# Side-chain changes in a minibinder against a YCII-related protein

The target was a YCII-related domain-containing protein from Pseudomonadota, or possibly a single domain of it. Its site comprised a proline-containing loop, the helix after it, and a nearby strand leading into a second loop.

Target sequence: MQFLALYTADSMGPPDAEHMKKMGALIDKQKKAGKLISTGGLKLRDKNGLRIRQKNGAATIENGGAAWAGATGWALLQAETREELVADVKEFLAVAGDGVSEVIEISDAPPEMKS

Starting binder, 66 residues: MSMAERAKRVAERLSEEEFVRRFKASWKKYAGVDATDEQAREVRKGVLAGYSPENGPLIEVVEEGE

Backbone model:
Amino acid sequence: MQFLALYTADSMGPPDAEHMKKMGALIDKQKKAGKLISTGGLKLRDKNGLRIRQKNGAATIENGGAAWAGATGWALLQAETREELVADVKEFLAVAGDGVSEVIEISDAPPEMKS
Amino acid sequence: MSMAERAKRVAERLSEEEFVRRFKASWKKYAGVDATDEQAREVRKGVLAGYSPENGPLIEVVEEGE
């Protein structure tokens, strides 16, 4: 089973050097164990976000004009059980710090969708 | 070249003061809050050690001088 995880920190401060070291080590560990497929940072959506809406066949663009609460990190996770998933996310939060991880299971692709 | 290696090379070229100034400006733009000089120095310390996070504000520090 694959999951999209979105992390929102309670604090907006930059990391210190020890945090950067610990996060890198955790990422390497979880990738090596097959639990983490990929991960990265996100810019704040209220400052850097883009929303494109189609209505009546026409598209409109909203450039960060709405106040959006938003995640600052994303991950694609792999786990065989809910309990494994929860444990892996708790391990991440122990390094990342106080905040919320929103975890959503990714739907299987339709049979005709490969790669 | 990895982002960590690119960031390290930039930090090695910049004075501490220049790195701190660039990072604080980038952090304000991307995170919407001020970073202190000490916080920016800690980021620099991590970057010089090769521990670069994949972070938009840090990417701008790397690219601004080039």

At the start, binder helices 2 and 3 and their connecting loop surrounded the target stretch from Met12 to Ala17. Binder Tyr51 and Pro53 lay against the target helix near Met20, and binder Tyr30 touched target Lys43. All structures and effects on binding described here were computed, and none was measured in an experiment.

## Along the target helix and Lys43

The first variant combined E54P and I59E. Binder loop residue Glu54 had grazed target Thr39, Gly40 and Gly41, while Ile59 in helix 4 had no steady contact. Predicted affinity increased, and this became the working design. Pro54 rested on target Pro15 and Glu59 formed a salt bridge with target Lys43, although binder Pro53 left Met20. A stiffer loop, the charge pair or both may have helped.

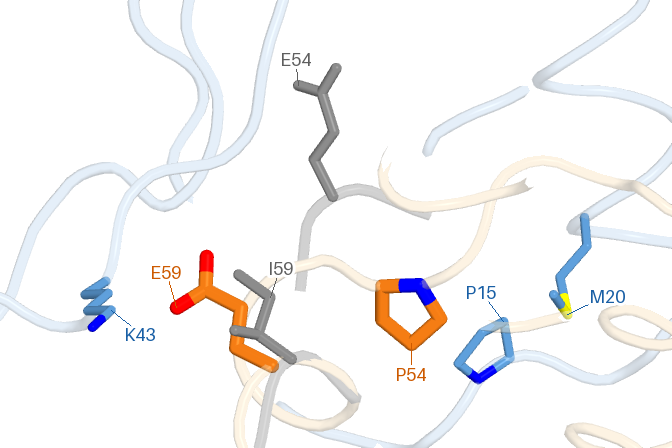
E54P and I59E near target Pro15, Met20 and Lys43, with the old binder laid onto the new pose, old side chains gray, new ones orange and target residues blue. The close-ups each come from a single predicted structure, whose polar contacts are dashed; the text follows the consensus of the predictions, so the two can differ.

A4R replaced a helix 1 alanine that had no steady target contact. The variant outperformed the working design in silico and was kept. Arg4 made a salt bridge with target Asp28 and a hydrogen bond to the backbone of target Gly24, while binder Ser52 gained a backbone-to-backbone hydrogen bond with target Met20. The long, positive side chain probably reached partners that alanine could not.

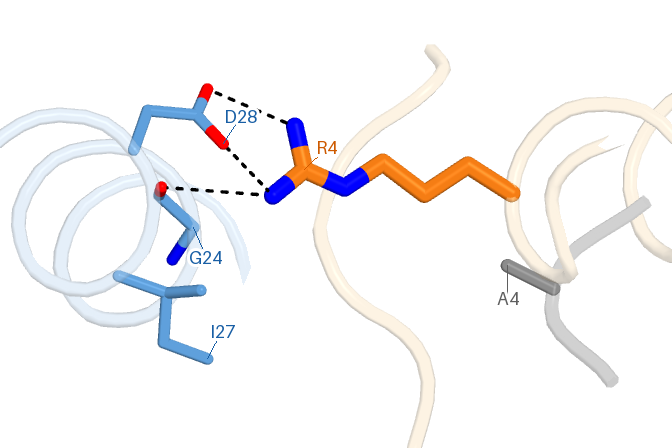
A4R beside target Gly24, Ile27 and Asp28.

Next, V47M changed a helix 3 valine that brushed target Met20, and E59D shortened a glutamate that by then had no steady contact. The pair was superior by the score and was carried forward. Met47 still only brushed Met20, and Asp59 found no partner. Elsewhere, binder Arg4 settled against target Gly24, Ala31 met target Met12, and Trp27 regained its initial hydrogen bond to the Met12 backbone. Contacts at the mutated positions did not explain the gain.

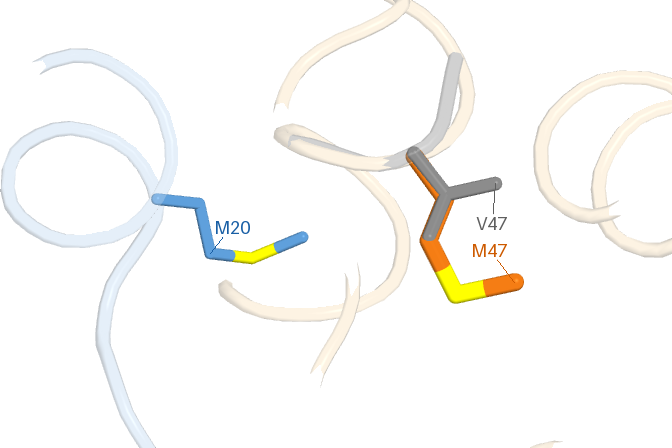
V47M beside target Met20.

## Binder helix 3 and its surroundings

E42M and G46N both fell in helix 3. Glu42 had lain against target Asp16 and hydrogen-bonded to the Ala17 backbone, while Gly46 skimmed target Ala17 and Met20. Predicted affinity decreased sharply, and both mutations were dropped. The binder could not be placed reliably. Methionine could not replace the carboxylate as a good hydrogen-bond acceptor, and asparagine may have crowded the target helix.

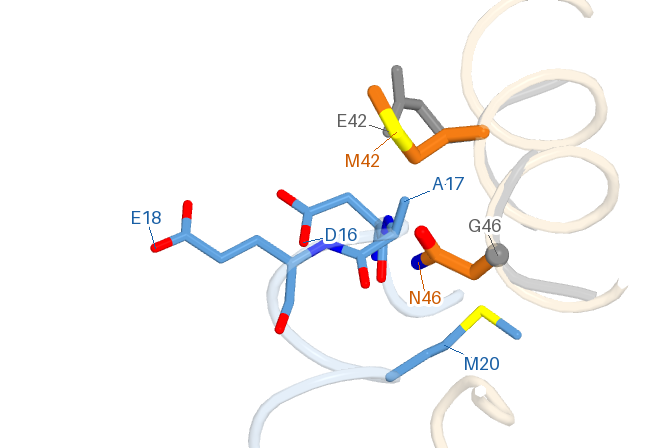
E42M and G46N laid onto the earlier pose, with target Asp16, Ala17, Glu18 and Met20.

R4G removed the arginine that engaged target Gly24 and Asp28, while K45R altered a helix 3 lysine resting on target Ala17. This variant was far inferior by the score and was set aside. Arg45 kept the Ala17 contact, but Gly4 made none. Binder Trp27 and Ser52 lost their hydrogen bonds, and Ala31 left target Met12. Losing the salt bridge or loosening helix 1 with glycine was a plausible cause, though K45R could have contributed.

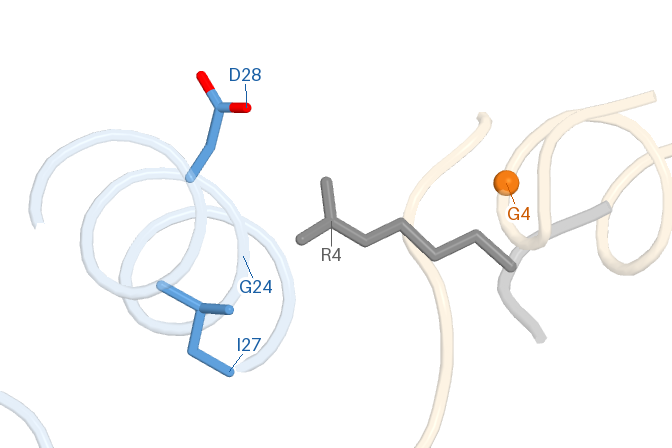
R4G near target Gly24, Ile27 and Asp28.

G46T came with N55Q, changing the glycine near target Ala17 and Met20 and a loop asparagine that lay on target Gly40 and Gly41. The pair greatly underperformed in silico and was not kept. No dependable binding arrangement emerged. Either the branched threonine or the longer glutamine may have needed more room than was available.

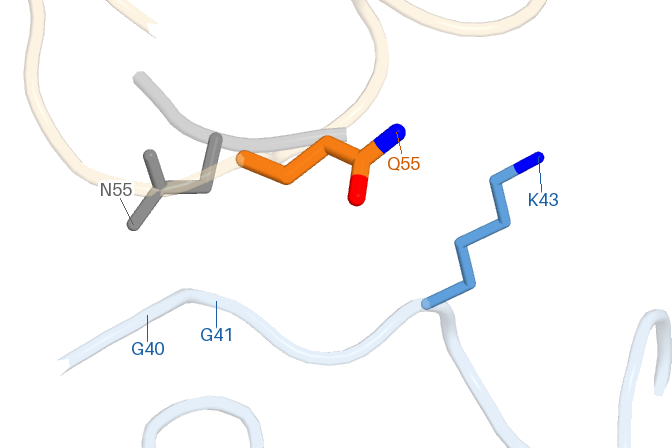
N55Q near target Gly40, Gly41 and Lys43.

In helix 3, Q39W replaced a glutamine touching target Pro14, and E42I replaced the glutamate at target Asp16 and Ala17. A large decrease in predicted affinity left the working design unchanged. The binder's placement became uncertain, perhaps because tryptophan crowded the loop or because isoleucine could not hydrogen-bond to Ala17.

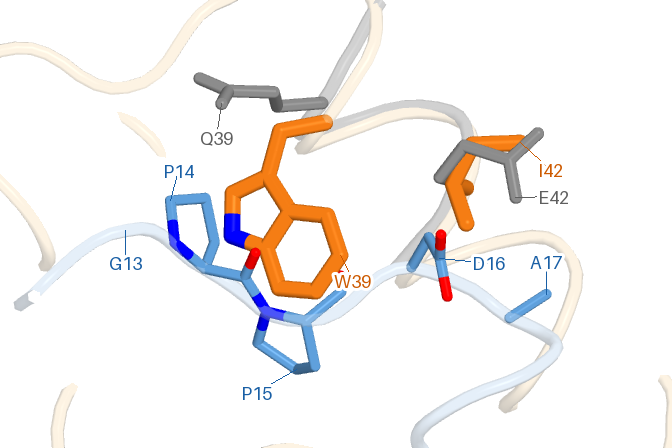
Q39W and E42I laid onto the earlier pose, with target Gly13, Pro14, Pro15, Asp16 and Ala17.

## The binder loop facing target Met20

S52Y changed the loop serine whose backbone bonded to target Met20, and E66Q changed the terminal residue, which had no steady contact. Predicted affinity increased, and both joined the working design. Tyr52 lost that bond and only grazed Met20, while Gln66 remained unengaged. Binder Pro53 now met target Met20 and Met23, and Pro54 traded target Pro15 and Met20 for Ile27, while Arg4 no longer lay against Gly24. Better seating of the prolines on the hydrophobic helix face may have explained the gain, but neither mutation was tested alone.

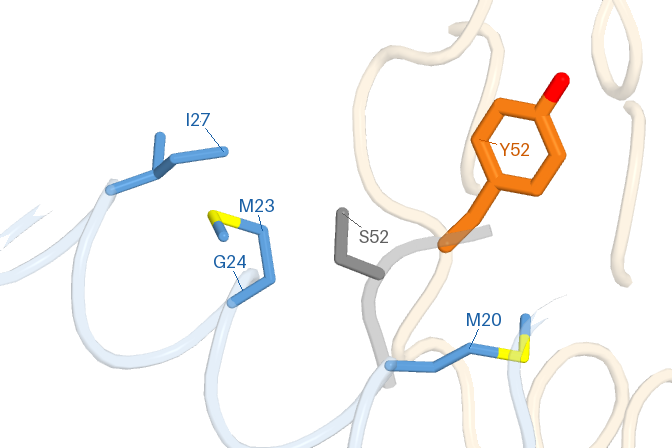
S52Y beside target Met20, Met23, Gly24 and Ile27.

Y30L and Y51V replaced two tyrosines. Tyr30 in helix 2 now lightly touched target Leu44 and Lys47, and loop residue Tyr51 lay across target Met20 and Lys21. By the score the variant was far inferior, and it was discarded. Leu30 pressed against Leu44 and Val51 kept both partners, but binder Val33, Ala35 and Pro54 lost contact with target Met12, Pro14 and Gly40, respectively. One or both rings may have supported the wider interface.

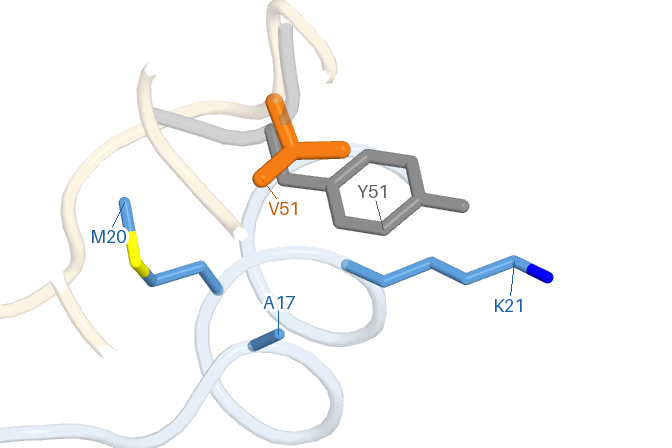
Y51V beside target Ala17, Met20 and Lys21.

## Around target Pro14 and the start of the helix

A35F enlarged a binder loop alanine that sat against target Pro14. It underperformed in silico by a wide margin and was dropped. Phe35 reached both Pro14 and Pro15, but the binder shifted. Its Tyr52 gained a backbone bond with target Met20 and contact with Ile27, and Pro54 met Met20. Meanwhile, binder Phe23 left Pro14, and Trp27 lost its Met12 bond and Gly13 contact. The added ring apparently displaced interactions worth more than those it created.

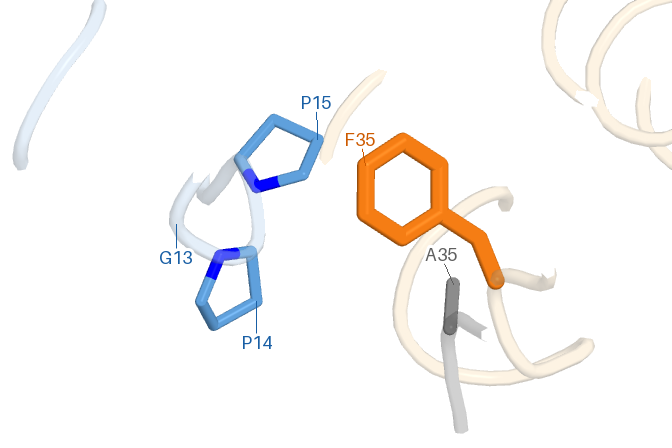
A35F beside target Gly13, Pro14 and Pro15.

W27F altered the helix 2 tryptophan that covered target Gly13 and Pro14 and hydrogen-bonded to the Met12 backbone. Predicted affinity decreased steeply, so tryptophan stayed. The complex could not be modelled with confidence. Phenylalanine kept an aromatic ring, but it lacked the indole NH and some of the surface, and either loss could have mattered.

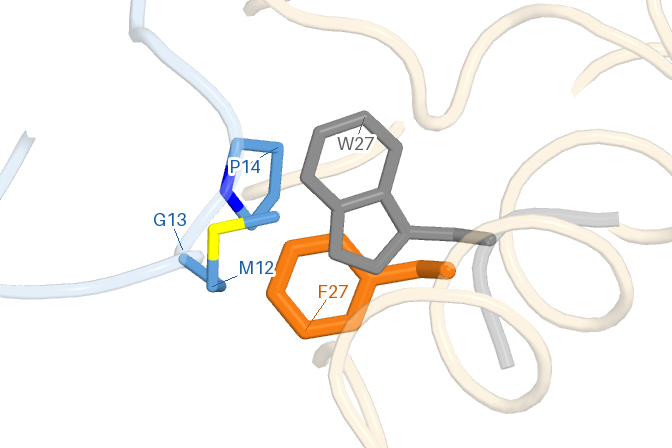
W27F laid onto the earlier pose, with target Met12, Gly13 and Pro14.

Another variant paired W27F, at the same Met12 to Pro14 contact, with V43L, at a helix 3 valine touching target Pro15. It was far inferior to the working design by the score and was not adopted. Its placement was again unreliable. Because W27F alone had caused a large loss, the effect of leucine remained unclear.

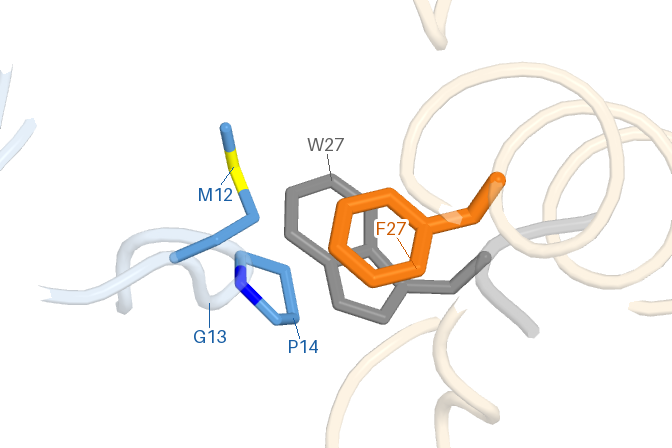
W27F near target Met12, Gly13 and Pro14.

W27F was then combined with E60Q. Besides the tryptophan on the target loop, this changed a helix 4 glutamate that touched target Lys43 and hydrogen-bonded to Asn48. The variant strongly underperformed in silico and was set aside. Phe27 still covered Gly13 and Pro14 but made no bond to Met12, which suggested that ring contact alone was insufficient. Gln60 lost the Asn48 bond and only skimmed Lys43, and binder Pro57 left target Thr72, so removing the charge may have added a cost.

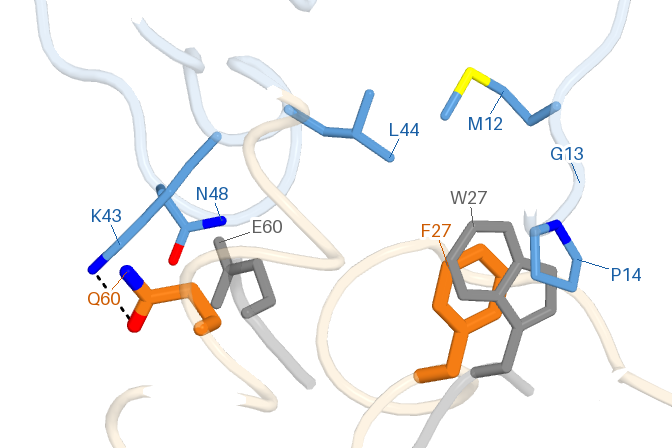
W27F and E60Q with target Met12, Gly13, Pro14, Lys43, Leu44 and Asn48.

A35L and E42I changed the alanine against target Pro14 and the glutamate at target Asp16 and Ala17. Predicted affinity decreased greatly, and neither was retained. No trustworthy model of the complex resulted. Crowding at position 35 and loss of the Ala17 bond were both plausible causes.

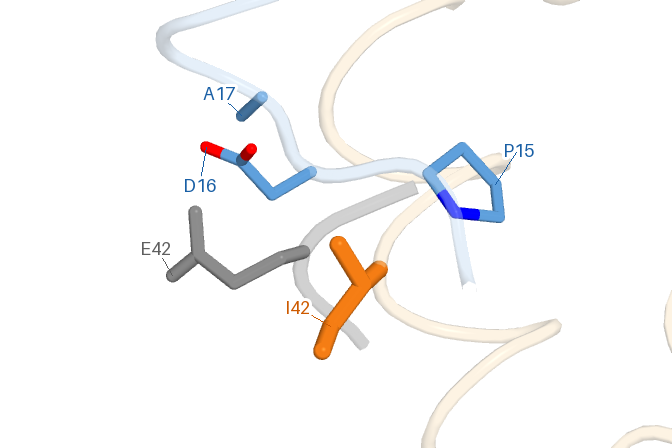
E42I beside target Pro15, Asp16 and Ala17.

W27L put an aliphatic side chain in place of the indole that engaged target Met12, Gly13 and Pro14. The result was much inferior by the score and was rejected. The binder had no well-defined position. Like phenylalanine, leucine was smaller than tryptophan and had no side-chain hydrogen-bond donor, so hydrophobicity alone seemed inadequate here.

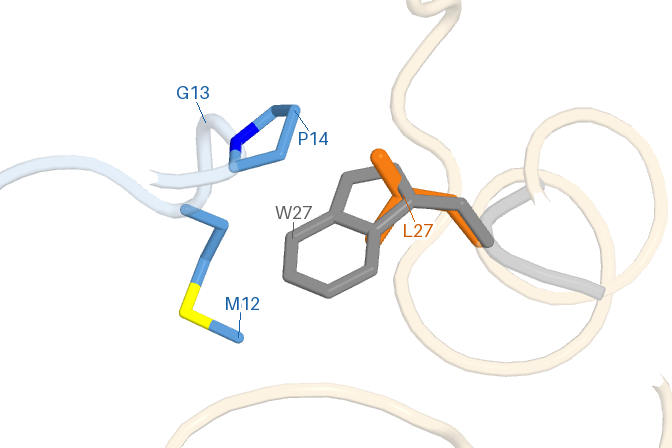
W27L laid onto the earlier pose, with target Met12, Gly13 and Pro14.

G46W and M47I changed adjacent helix 3 residues that both brushed target Met20, with Gly46 also grazing Ala17. In silico the pair underperformed heavily, and the working design stood. No reliable placement was found. Tryptophan probably could not fit where glycine approached the target helix, though isoleucine may have contributed.

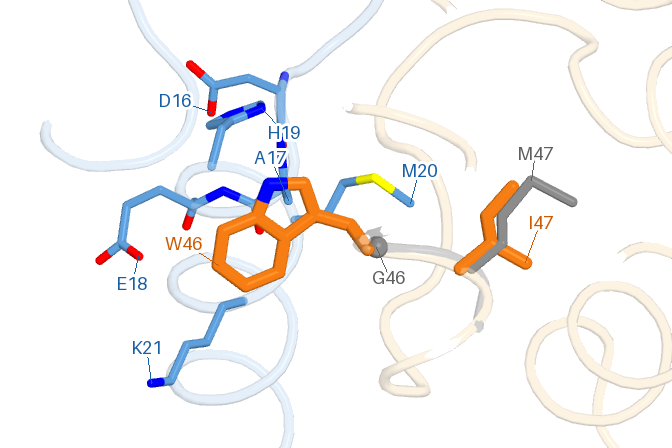
G46W and M47I laid onto the earlier pose, with target Asp16, Ala17, Glu18, His19, Met20 and Lys21.

## The whole interface

The best design carried A4R, V47M, S52Y, E54P, I59D and E66Q, and its predicted affinity was far above that of the start. Its interface was modelled with confidence.

Final sequence: MSMRERAKRVAERLSEEEFVRRFKASWKKYAGVDATDEQAREVRKGMLAGYYPPNGPLDEVVEEGQ

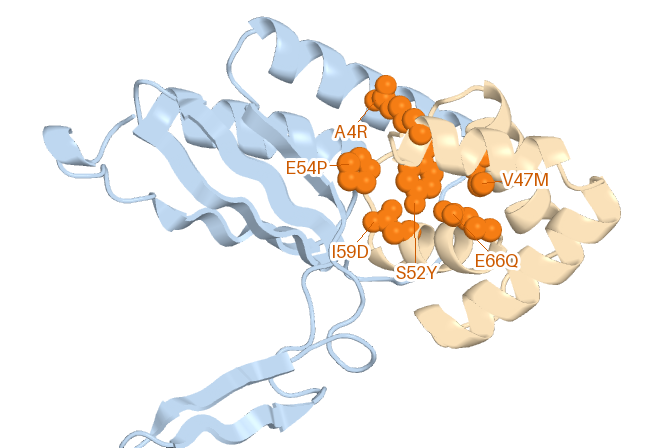
The final complex, with the target pale blue, the binder pale orange and side chains that differ from the start as orange spheres.

The predictions favored a close fit around target Met12 to Ala17. Single mutations gave the clearest guidance: tryptophan at binder position 27, offering a broad ring and a hydrogen bond to the target backbone, and small alanine at 35. Binder Phe23, Val33, Gln39, Val43 and Lys45 completed that surface. A hydrogen-bonding glutamate at 42, glycine at 46 and tyrosines at 30 and 51 also appeared preferable, though only from paired mutations.

Farther along, the favored design laid Tyr51, Pro53 and Pro54 against the target helix, set Gly56 and Pro57 against target Thr72, and presented acidic Glu60 and Glu63 to target Lys43. Arginine was favored over alanine at binder position 4, although its bridge to target Asp28 was not among the final steady contacts. The predictions argued against replacing Trp27 with smaller hydrophobic residues or adding bulk at 35 and, less certainly, against enlarging residues 39 and 46 or making position 42 nonpolar.